Scientist: The target is pyridoxamine 5'-phosphate oxidase from Micrococcaceae: MMFEHDNPILELTDDQSWKLLKNTSHGRIVLTAAGETDIFPINYMVHDAVLLMRSAPGTKLAEITINENVVFETDGITSEEAWSVVVKGTARVLQSGEEIAEAESLGLKTWIPTMKDFYIEVKPERISGRHFILGDQPERF

The starting binder is a nanobody, numbered sequentially: QVQLQESGGGLVQAGGSLRLSCAVSGIPFKIGPNYWYRQAPGKQRELVAIIFFGDLTIYADSAKGRFTISRDNTKNTVYLQMDNLKPEDTAVYYCNAQRRGNNYWGQGTQVTVSS

Computed backbone of the complex, before any changes:
Amino acid sequence: MMFEHDNPILELTDDQSWKLLKNTSHGRIVLTAAGETDIFPINYMVHDAVLLMRSAPGTKLAEITINENVVFETDGITSEEAWSVVVKGTARVLQSGEEIAEAESLGLKTWIPTMKDFYIEVKPERISGRHFILGDQPERF
Amino acid sequence: QVQLQESGGGLVQAGGSLRLSCAVSGIPFKIGPNYWYRQAPGKQRELVAIIFFGDLTIYADSAKGRFTISRDNTKNTVYLQMDNLKPEDTAVYYCNAQRRGNNYWGQGTQVTVSS
């Protein structure tokens, strides 16, 4: 595989995609319920092969209860490179005191702290990743 | 000035190990990819390994399972750990960084693997 003279799009293996997921702490979750699709920024971490997320109160709880199938995406970009990882899986809201206490012990951050945050677990079913070498546009003409 | 300085090459017996280092200065280090290439006598220069932003790594088939690329962002240094070396690994090894239309090479370090 030649990267030196191309601006390649590289499809990542599952292991490569998991490595990027583990090194990132934010992304977005896509929820679809009753014909409506919504996207929410969210903080997360990888724990025991699932994604744990902490979220402020809002419509996410109802949407996950109606439709557990979710899409999560995270990405990174510099002046030289970009990558994106998409996770398709099933979500649930943690409800037991034991599960919530365990999630809290992991120190998961949130961007917008509230007094009553929720914890969401996403169990991955499919993971895909892509990596891009960023470059100048080719000559025109 | 951009400088890439390789070190750690030398003579080693087959089955042995070497660790190559490449000190990088004069360009932003951690935001772009770093490469190891090698060139054996009479052969074209070939890719050995890449380390990308986020420490994602890719290896040529000849290197998989034997070589490990890594980096230390605090020292702006890229490494190539080479294990279970074979005579066919004999080559000059080059560190390379590619940044938006610029292609920076080190001077190379000789690795010689004797049977």
């Amino acid at each position: 595989m030649m990267f030196e003279h191309d601006n390649p799009i590289l499809e990542l293996t599952d292991d490569q995609s998991w490595k990027l997921l583990k090194n990132t702490s934010h992304g977005r979750i896509v929820l679809t319920a009753a014909g409506e699709t919504d996207i929410f920024p969210i903080n997360y971490m990888v724990h025991d092969a699932v994604l744990l997320m902490r979220s402020a109160p809002g419509t996410k709880l109802a949407e996950i209860t109606i439709n557990e199938n979710v899409v999560f995406e995270t990405d990174g970009i510099t002046s030289e490179e970009a990558w994106s990882v998409v996770v398709k899986g099933t979500a649930r809201v943690l409800q037991s005191g034991e599960e919530i206490a365990e999630a809290e012990s992991l120190g998961l951050k949130t961007w917008i702290p509230t007094m009553k945050d929720f914890y969401i677990e996403v169990k991955p079913e499919r993971i895909s990743g892509r990596h891009f070498i960023l470059g100048d546009q080719p000559e025109r003409f | 000035q951009v400088q890439l300085q390789e070190s750690g090459g030398g003579l080693v017996q087959a089955g042995g190990s070497l660790r190559l280092s490449c000190a990088v200065s004069g360009i932003p280090f951690k935001i772009g990819p770093n490469y190891w290439y090698r060139q054996a006598p009479g052969k074209q220069r070939e890719l050995v390994a890449i380390i990308f932003f986020g420490d994602l790594t890719i290896y040529a088939d000849s290197a998989k399972g034997r070589f490990t690329i890594s980096r230390d962002n605090t020292k702006n240094t890229v490494y190539l750990q080479m294990d279970n070396l074979k005579p066919e690994d004999t080559a000059v090894y080059y560190c390379n960084a590619q940044r938006r239309g610029n292609n920076y090479w080190g001077q190379g370090t000789q690795v010689t693997v004797s049977s």

Colleague: The structures and binding effects we discuss are model predictions, not experimental findings.

Scientist: What happens with the binder mutations Phe53→Leu and Gly54→Arg in CDR2, plus Arg100→Pro in CDR3?

Colleague: Our baseline, the starting design, has no reliable pose, so its contacts are unknown. The variant underperforms in silico and cannot be placed confidently either.

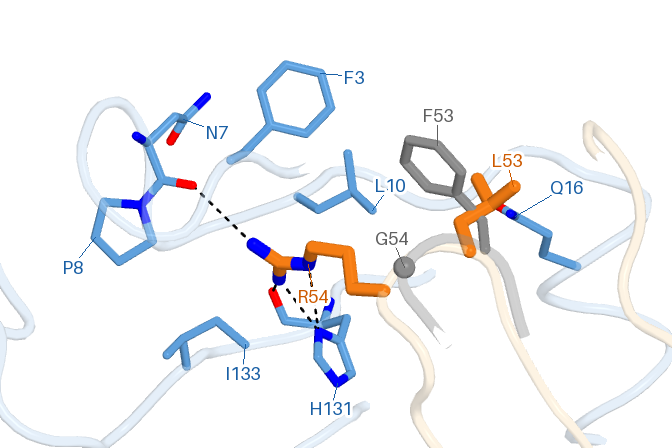
Phe53→Leu and Gly54→Arg near target Leu10, His131 and Ile133, with the old binder overlaid on the new pose (old side chains gray, new orange, target blue). These views use one predicted model apiece and draw its polar contacts as dashes; the text goes by what most predictions agree on, which may be fewer bonds.

Scientist: And Ile50→Met in CDR2 with Asn103→Tyr in CDR3?

Colleague: The prediction is about level, the pose remains uncertain, and neither mutation is kept.

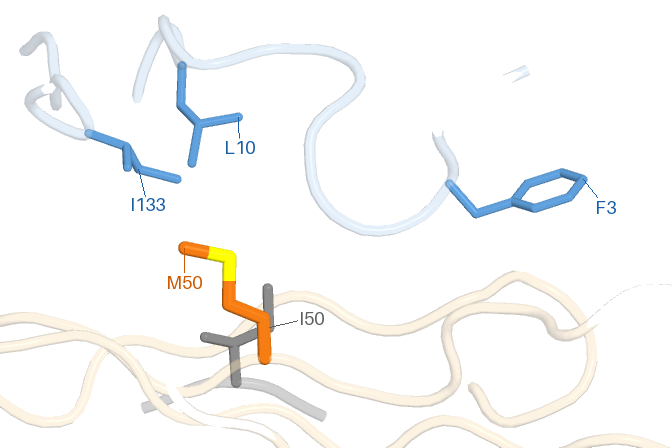
Ile50→Met near target Phe3, Leu10 and Ile133.

Scientist: How about Tyr35→Leu in CDR1 with Phe53→Val?

Colleague: Replacing both aromatic rings with smaller side chains underperforms in silico. There is no trustworthy pose to explain why.

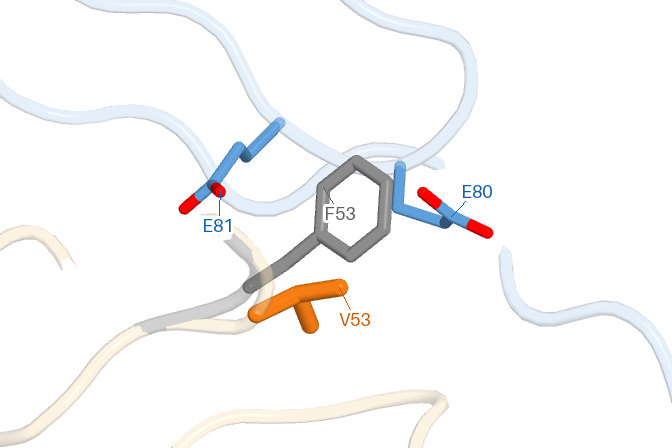
Phe53→Val near target Glu80 and Glu81, with the old binder overlaid on the new pose.

Scientist: What of Ile31→His and Pro33→Asp in CDR1, with Phe52→Lys in CDR2?

Colleague: These make nonpolar positions polar or charged. The variant underperforms in silico, again without a dependable pose, so the starting design stays.

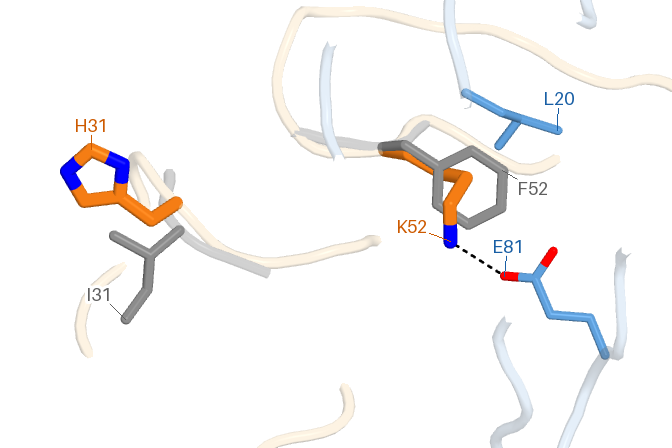
Phe52→Lys and Ile31→His near target Leu20 and Glu81, with the old binder overlaid on the new pose.

Scientist: And Ile31→Asp with Gly101→Arg in CDR3?

Colleague: This pair outperforms in silico and becomes the baseline. A credible pose emerges, with Asp31 resting against target Thr78 and making a backbone hydrogen bond to it. Arg101 has no consistent partner, though either mutation could be responsible.

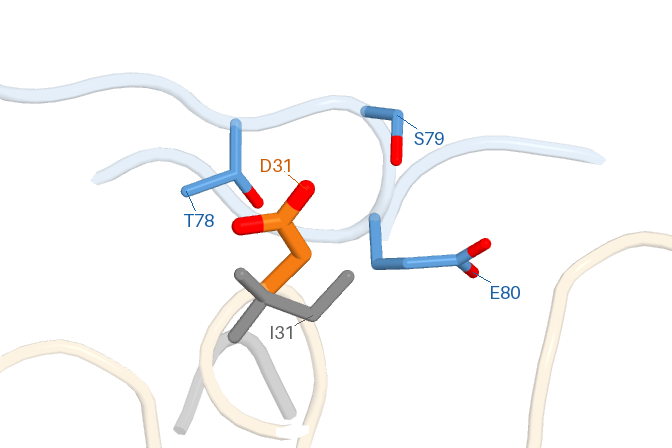
Ile31→Asp near target Thr78, Ser79 and Glu80.

Scientist: What does Phe52→Leu do alone?

Colleague: Phe52 lies against the target's strand residues Glu81, His131 and Ile133. Leucine outperforms it in silico and is carried forward. It touches only His131, while binder Thr57 gains a backbone hydrogen bond to target Gln16, and binder Phe53 and Arg100 lose some contacts. The smaller side chain may let CDR2 settle more comfortably.

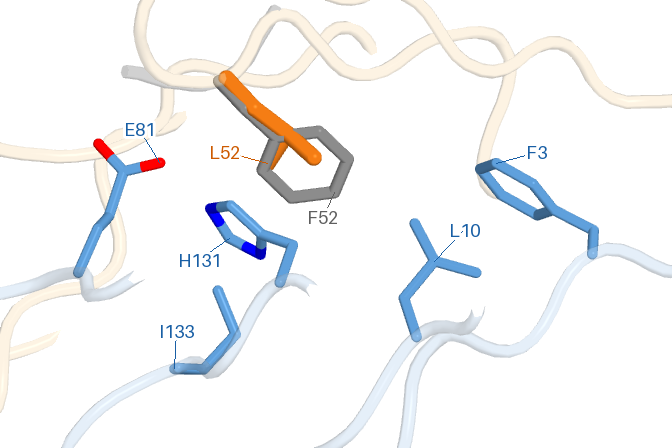
Phe52→Leu near target Glu81, His131 and Ile133.

Scientist: How about Leu56→Ile with Arg99→Tyr?

Colleague: Leu56 in CDR2 meets target Leu12 and the helix residues Gln16, Lys19 and Leu20, while Arg99 in CDR3 meets Glu80. The variant roughly ties in silico, so the baseline stands. Ile56 keeps those partners, and Tyr99 only grazes Glu80. The pose shifts, gaining contacts at target Pro138 and losing others at Thr78, which may cancel out.

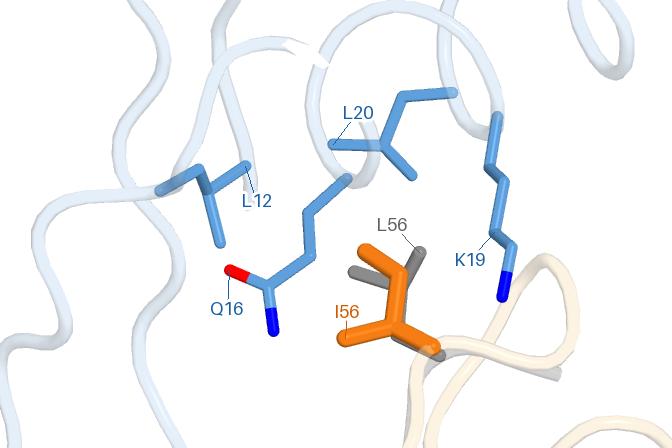
Leu56→Ile near target Leu12, Gln16, Lys19 and Leu20.

Scientist: And Leu56→Ile by itself?

Colleague: Starting from the same leucine contacts, it makes little predicted difference and is not kept. Ile56 retains target Leu12, Gln16 and Leu20 but loses Lys19, suggesting that either hydrophobic isomer suits this patch.

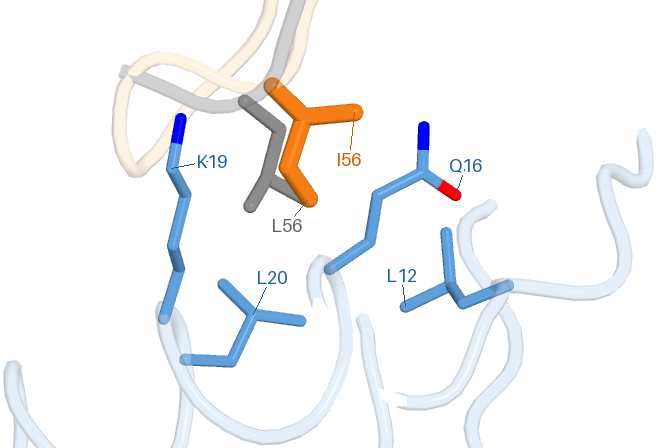
Leu56→Ile beside target Leu12, Gln16, Lys19 and Leu20.

Scientist: What about Pro33→Ile, Gly54→Leu and Arg100→Gln?

Colleague: Pro33 touches target Glu81, and Gly54 skims Lys19, Leu20 and Asn23. Arg100 contacts target Glu80 and Leu134, with a backbone hydrogen bond to Glu80 and a salt bridge to Asp136. In silico the variant outperforms the baseline and replaces it.

In a shifted pose, Ile33 spans target Glu80, Glu81 and Ile133. Leu54 covers the helix residues that glycine skimmed, with a backbone hydrogen bond to Lys19. Gln100 keeps only the bond to Glu80. Binder Tyr35, Tyr37 and Asn96 reach target Pro138, while Asp31 loses its bond to Thr78. Added hydrophobic packing plausibly outweighs the lost salt bridge, but no single mutation can be credited.

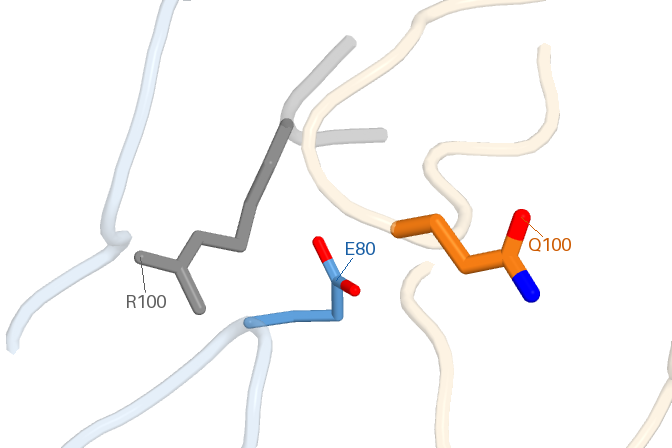
Arg100→Gln near target Glu80, with the old binder overlaid on the new pose.

Scientist: How do Leu54→His, Asp55→Trp and Gln98→Asn fare?

Colleague: Leu54 sits on that helix, and its neighbor Asp55 brushes target Lys19. Gln98 in CDR3 hydrogen-bonds to target Glu80 and the Leu134 backbone. The variant underperforms heavily in silico, and its pose becomes uncertain. Histidine may pack poorly, tryptophan may crowd the helix, or asparagine may be too short to reach.

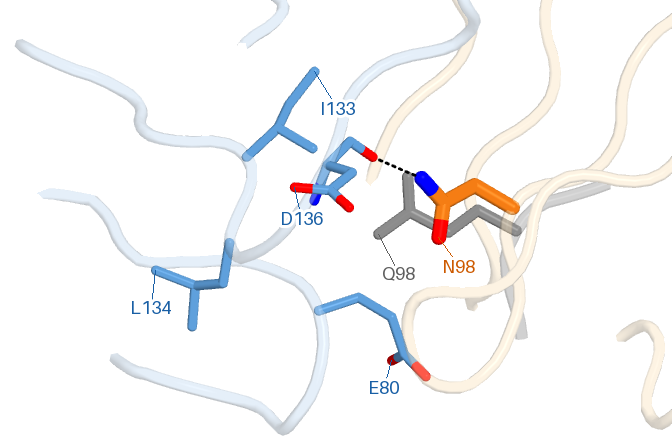
Gln98→Asn near target Glu80, Ile133, Leu134 and Asp136.

Scientist: And Leu52→Val with Phe53→Ile?

Colleague: Leu52 now touches target His131 and Ile133. Phe53 lies against Leu20, Thr78 and Trp83, with a backbone hydrogen bond to Glu81. The computed result is about even, leaving the baseline in place. Val52 keeps His131, and Ile53 keeps the backbone bond while touching Glu81 and Trp83. Smaller aliphatic residues seem tolerable here.

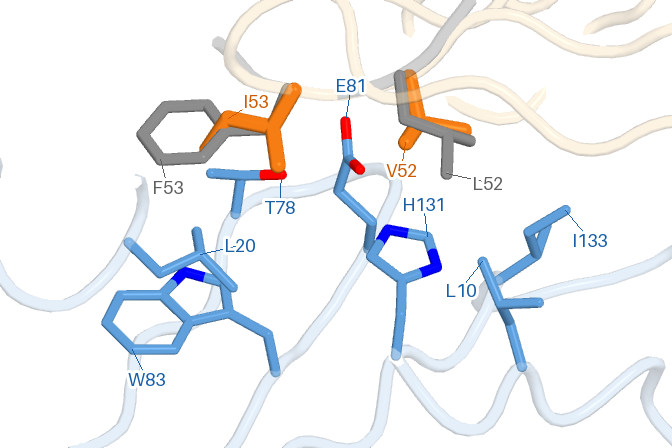
Phe53→Ile and Leu52→Val near target Glu81, Trp83 and His131.

Scientist: What about Gly32→Ser, Ile33→Leu and Arg101→Tyr?

Colleague: Gly32 in CDR1 grazes target Glu80 and Glu81, which Ile33 contacts along with Ile133. Arg101 now hydrogen-bonds to the target's Ser79 backbone, makes a backbone bond to Glu80 and touches Leu134. This combination underperforms in silico. Ser32 has no stable contact, Leu33 keeps the same partners, and Tyr101 lies on Leu134 and Gly135 without arginine's bonds. Binder Gln98 also loses its bond to Glu80. Those losses may outweigh a new salt bridge from binder Arg99 to Glu80.

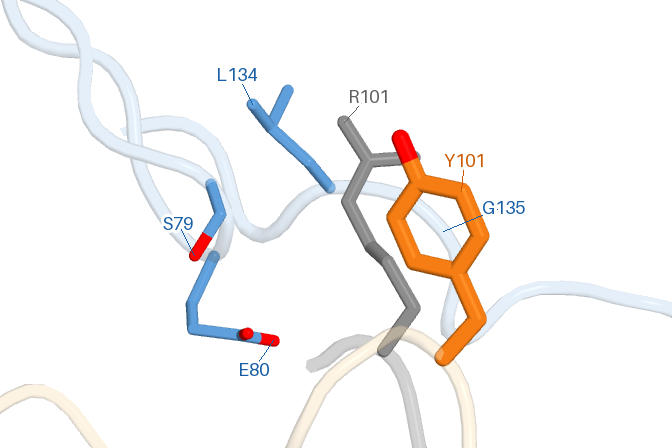
Arg101→Tyr near target Ser79, Glu80, Leu134 and Gly135.

Scientist: And Tyr35→Gly, Leu52→Glu and Asn96→Tyr?

Colleague: Tyr35 and CDR3's Asn96 rest on target Pro138, and Leu52 on His131 and Ile133. The variant underperforms by a wide margin in silico, with no reliable placement. Burying a charge at 52 could be costly, as could disturbing the packing around Pro138.

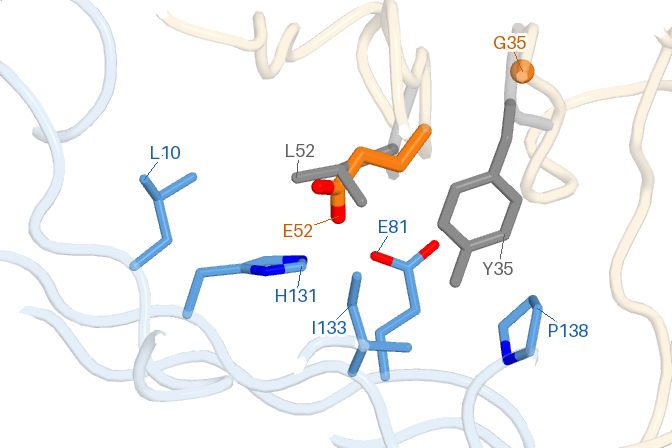
Leu52→Glu and Tyr35→Gly near target His131, Ile133 and Pro138.

Scientist: How about Ile33→Val, Leu52→Tyr and Phe53→Val?

Colleague: Together the old residues cover the target's strands at Glu81, Trp83, His131 and Ile133. In silico this variant greatly underperforms, leaving the pose unresolved. Tyrosine may restore unwelcome bulk at 52, consistent with leucine beating phenylalanine, although the valines could also matter.

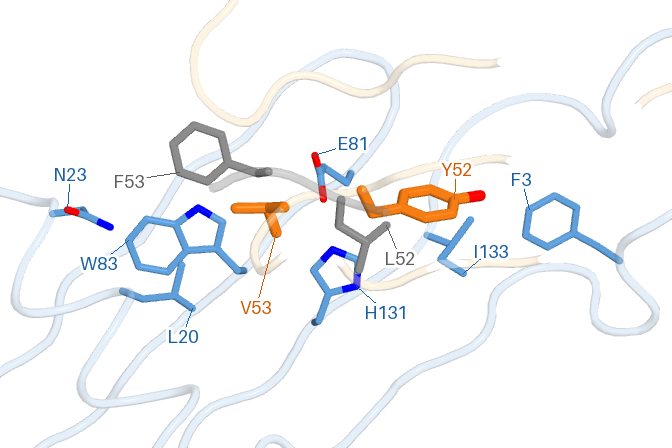
Leu52→Tyr and Phe53→Val near target Glu81, Trp83, His131 and Ile133.

Scientist: What do Asp55→Gly and Arg99→Gly do?

Colleague: Asp55 only brushes target Lys19, as Arg99 does Glu80. The pair underperforms sharply in silico. The glycines keep those faint contacts, so local interactions do not explain it. The pose shifts, however, and binder Phe53, Leu56 and Gln98 lose interactions with target Thr78, Lys19 and Glu80, respectively. Glycine may make the loops too flexible.

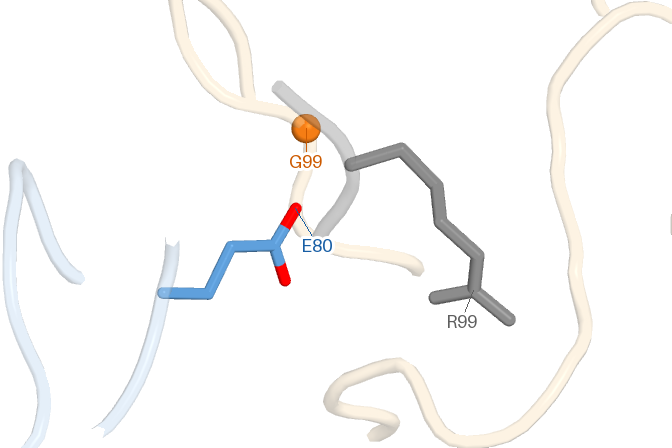
Arg99→Gly near target Glu80.

Scientist: And Phe53→Ile, Leu56→Ile and Gln98→Tyr?

Colleague: Phe53 contacts target Leu20, Thr78, Glu81 and Trp83, Leu56 meets Gln16, Lys19 and Leu20, and Gln98 bonds to Glu80 and Leu134. The variant outperforms in silico and becomes the baseline. Ile53 rests on Glu81 and keeps its backbone bond, while Ile56 retains Gln16 and Leu20. Tyr98 lies against Glu80 and still bonds to the Leu134 backbone, though some other CDR3 contacts disappear. Both isoleucines appear in earlier neutral variants, so tyrosine's added packing is a plausible cause, but it is never tested alone.

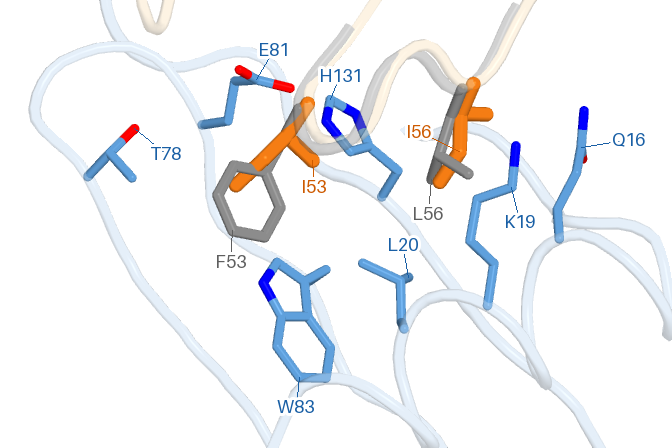
Phe53→Ile and Leu56→Ile near target Gln16, Leu20, Glu81 and Trp83.

Scientist: Which design is best overall?

Colleague: That one, which far outperforms the start in silico, with a moderately confident interface. It carries Ile31→Asp, Pro33→Ile, Phe52→Leu, Phe53→Ile, Gly54→Leu, Leu56→Ile, Gln98→Tyr, Arg100→Gln and Gly101→Arg.

Its sequence is: QVQLQESGGGLVQAGGSLRLSCAVSGIPFKDGINYWYRQAPGKQRELVAIILILDITIYADSAKGRFTISRDNTKNTVYLQMDNLKPEDTAVYYCNAYRQRNNYWGQGTQVTVSS

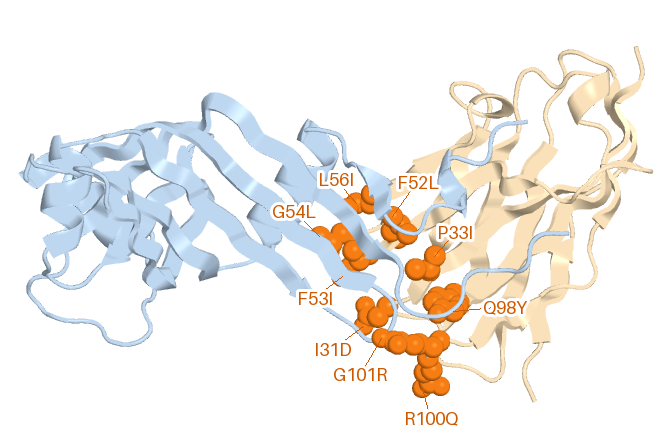
The final complex, with the target pale blue, the binder pale orange and side chains that differ from the start as orange spheres.

Scientist: So what does this target want from a binder?

Colleague: The predictions favor aliphatic side chains at binder positions 33, 52 and 53, against target Glu81, His131 and Ile133, and at 54 and 56, against the helix around Leu20. Only leucine at 52 shows its advantage in isolation. Backbone hydrogen bonds from 53, 54 and 57 support this packing, while binder Ile50 and framework Arg45 touch target His5 and Phe141, respectively.

In CDR3, they favor Tyr98, Gln100 and Arg101, which hydrogen-bond to target Leu134, Glu80 and Ser79, respectively. Judging mostly from combined mutations, they disfavor charge or aromatic bulk at 52, glycines at 55 and 99, and changes that sacrifice helix packing or the bond from 101 to target Ser79.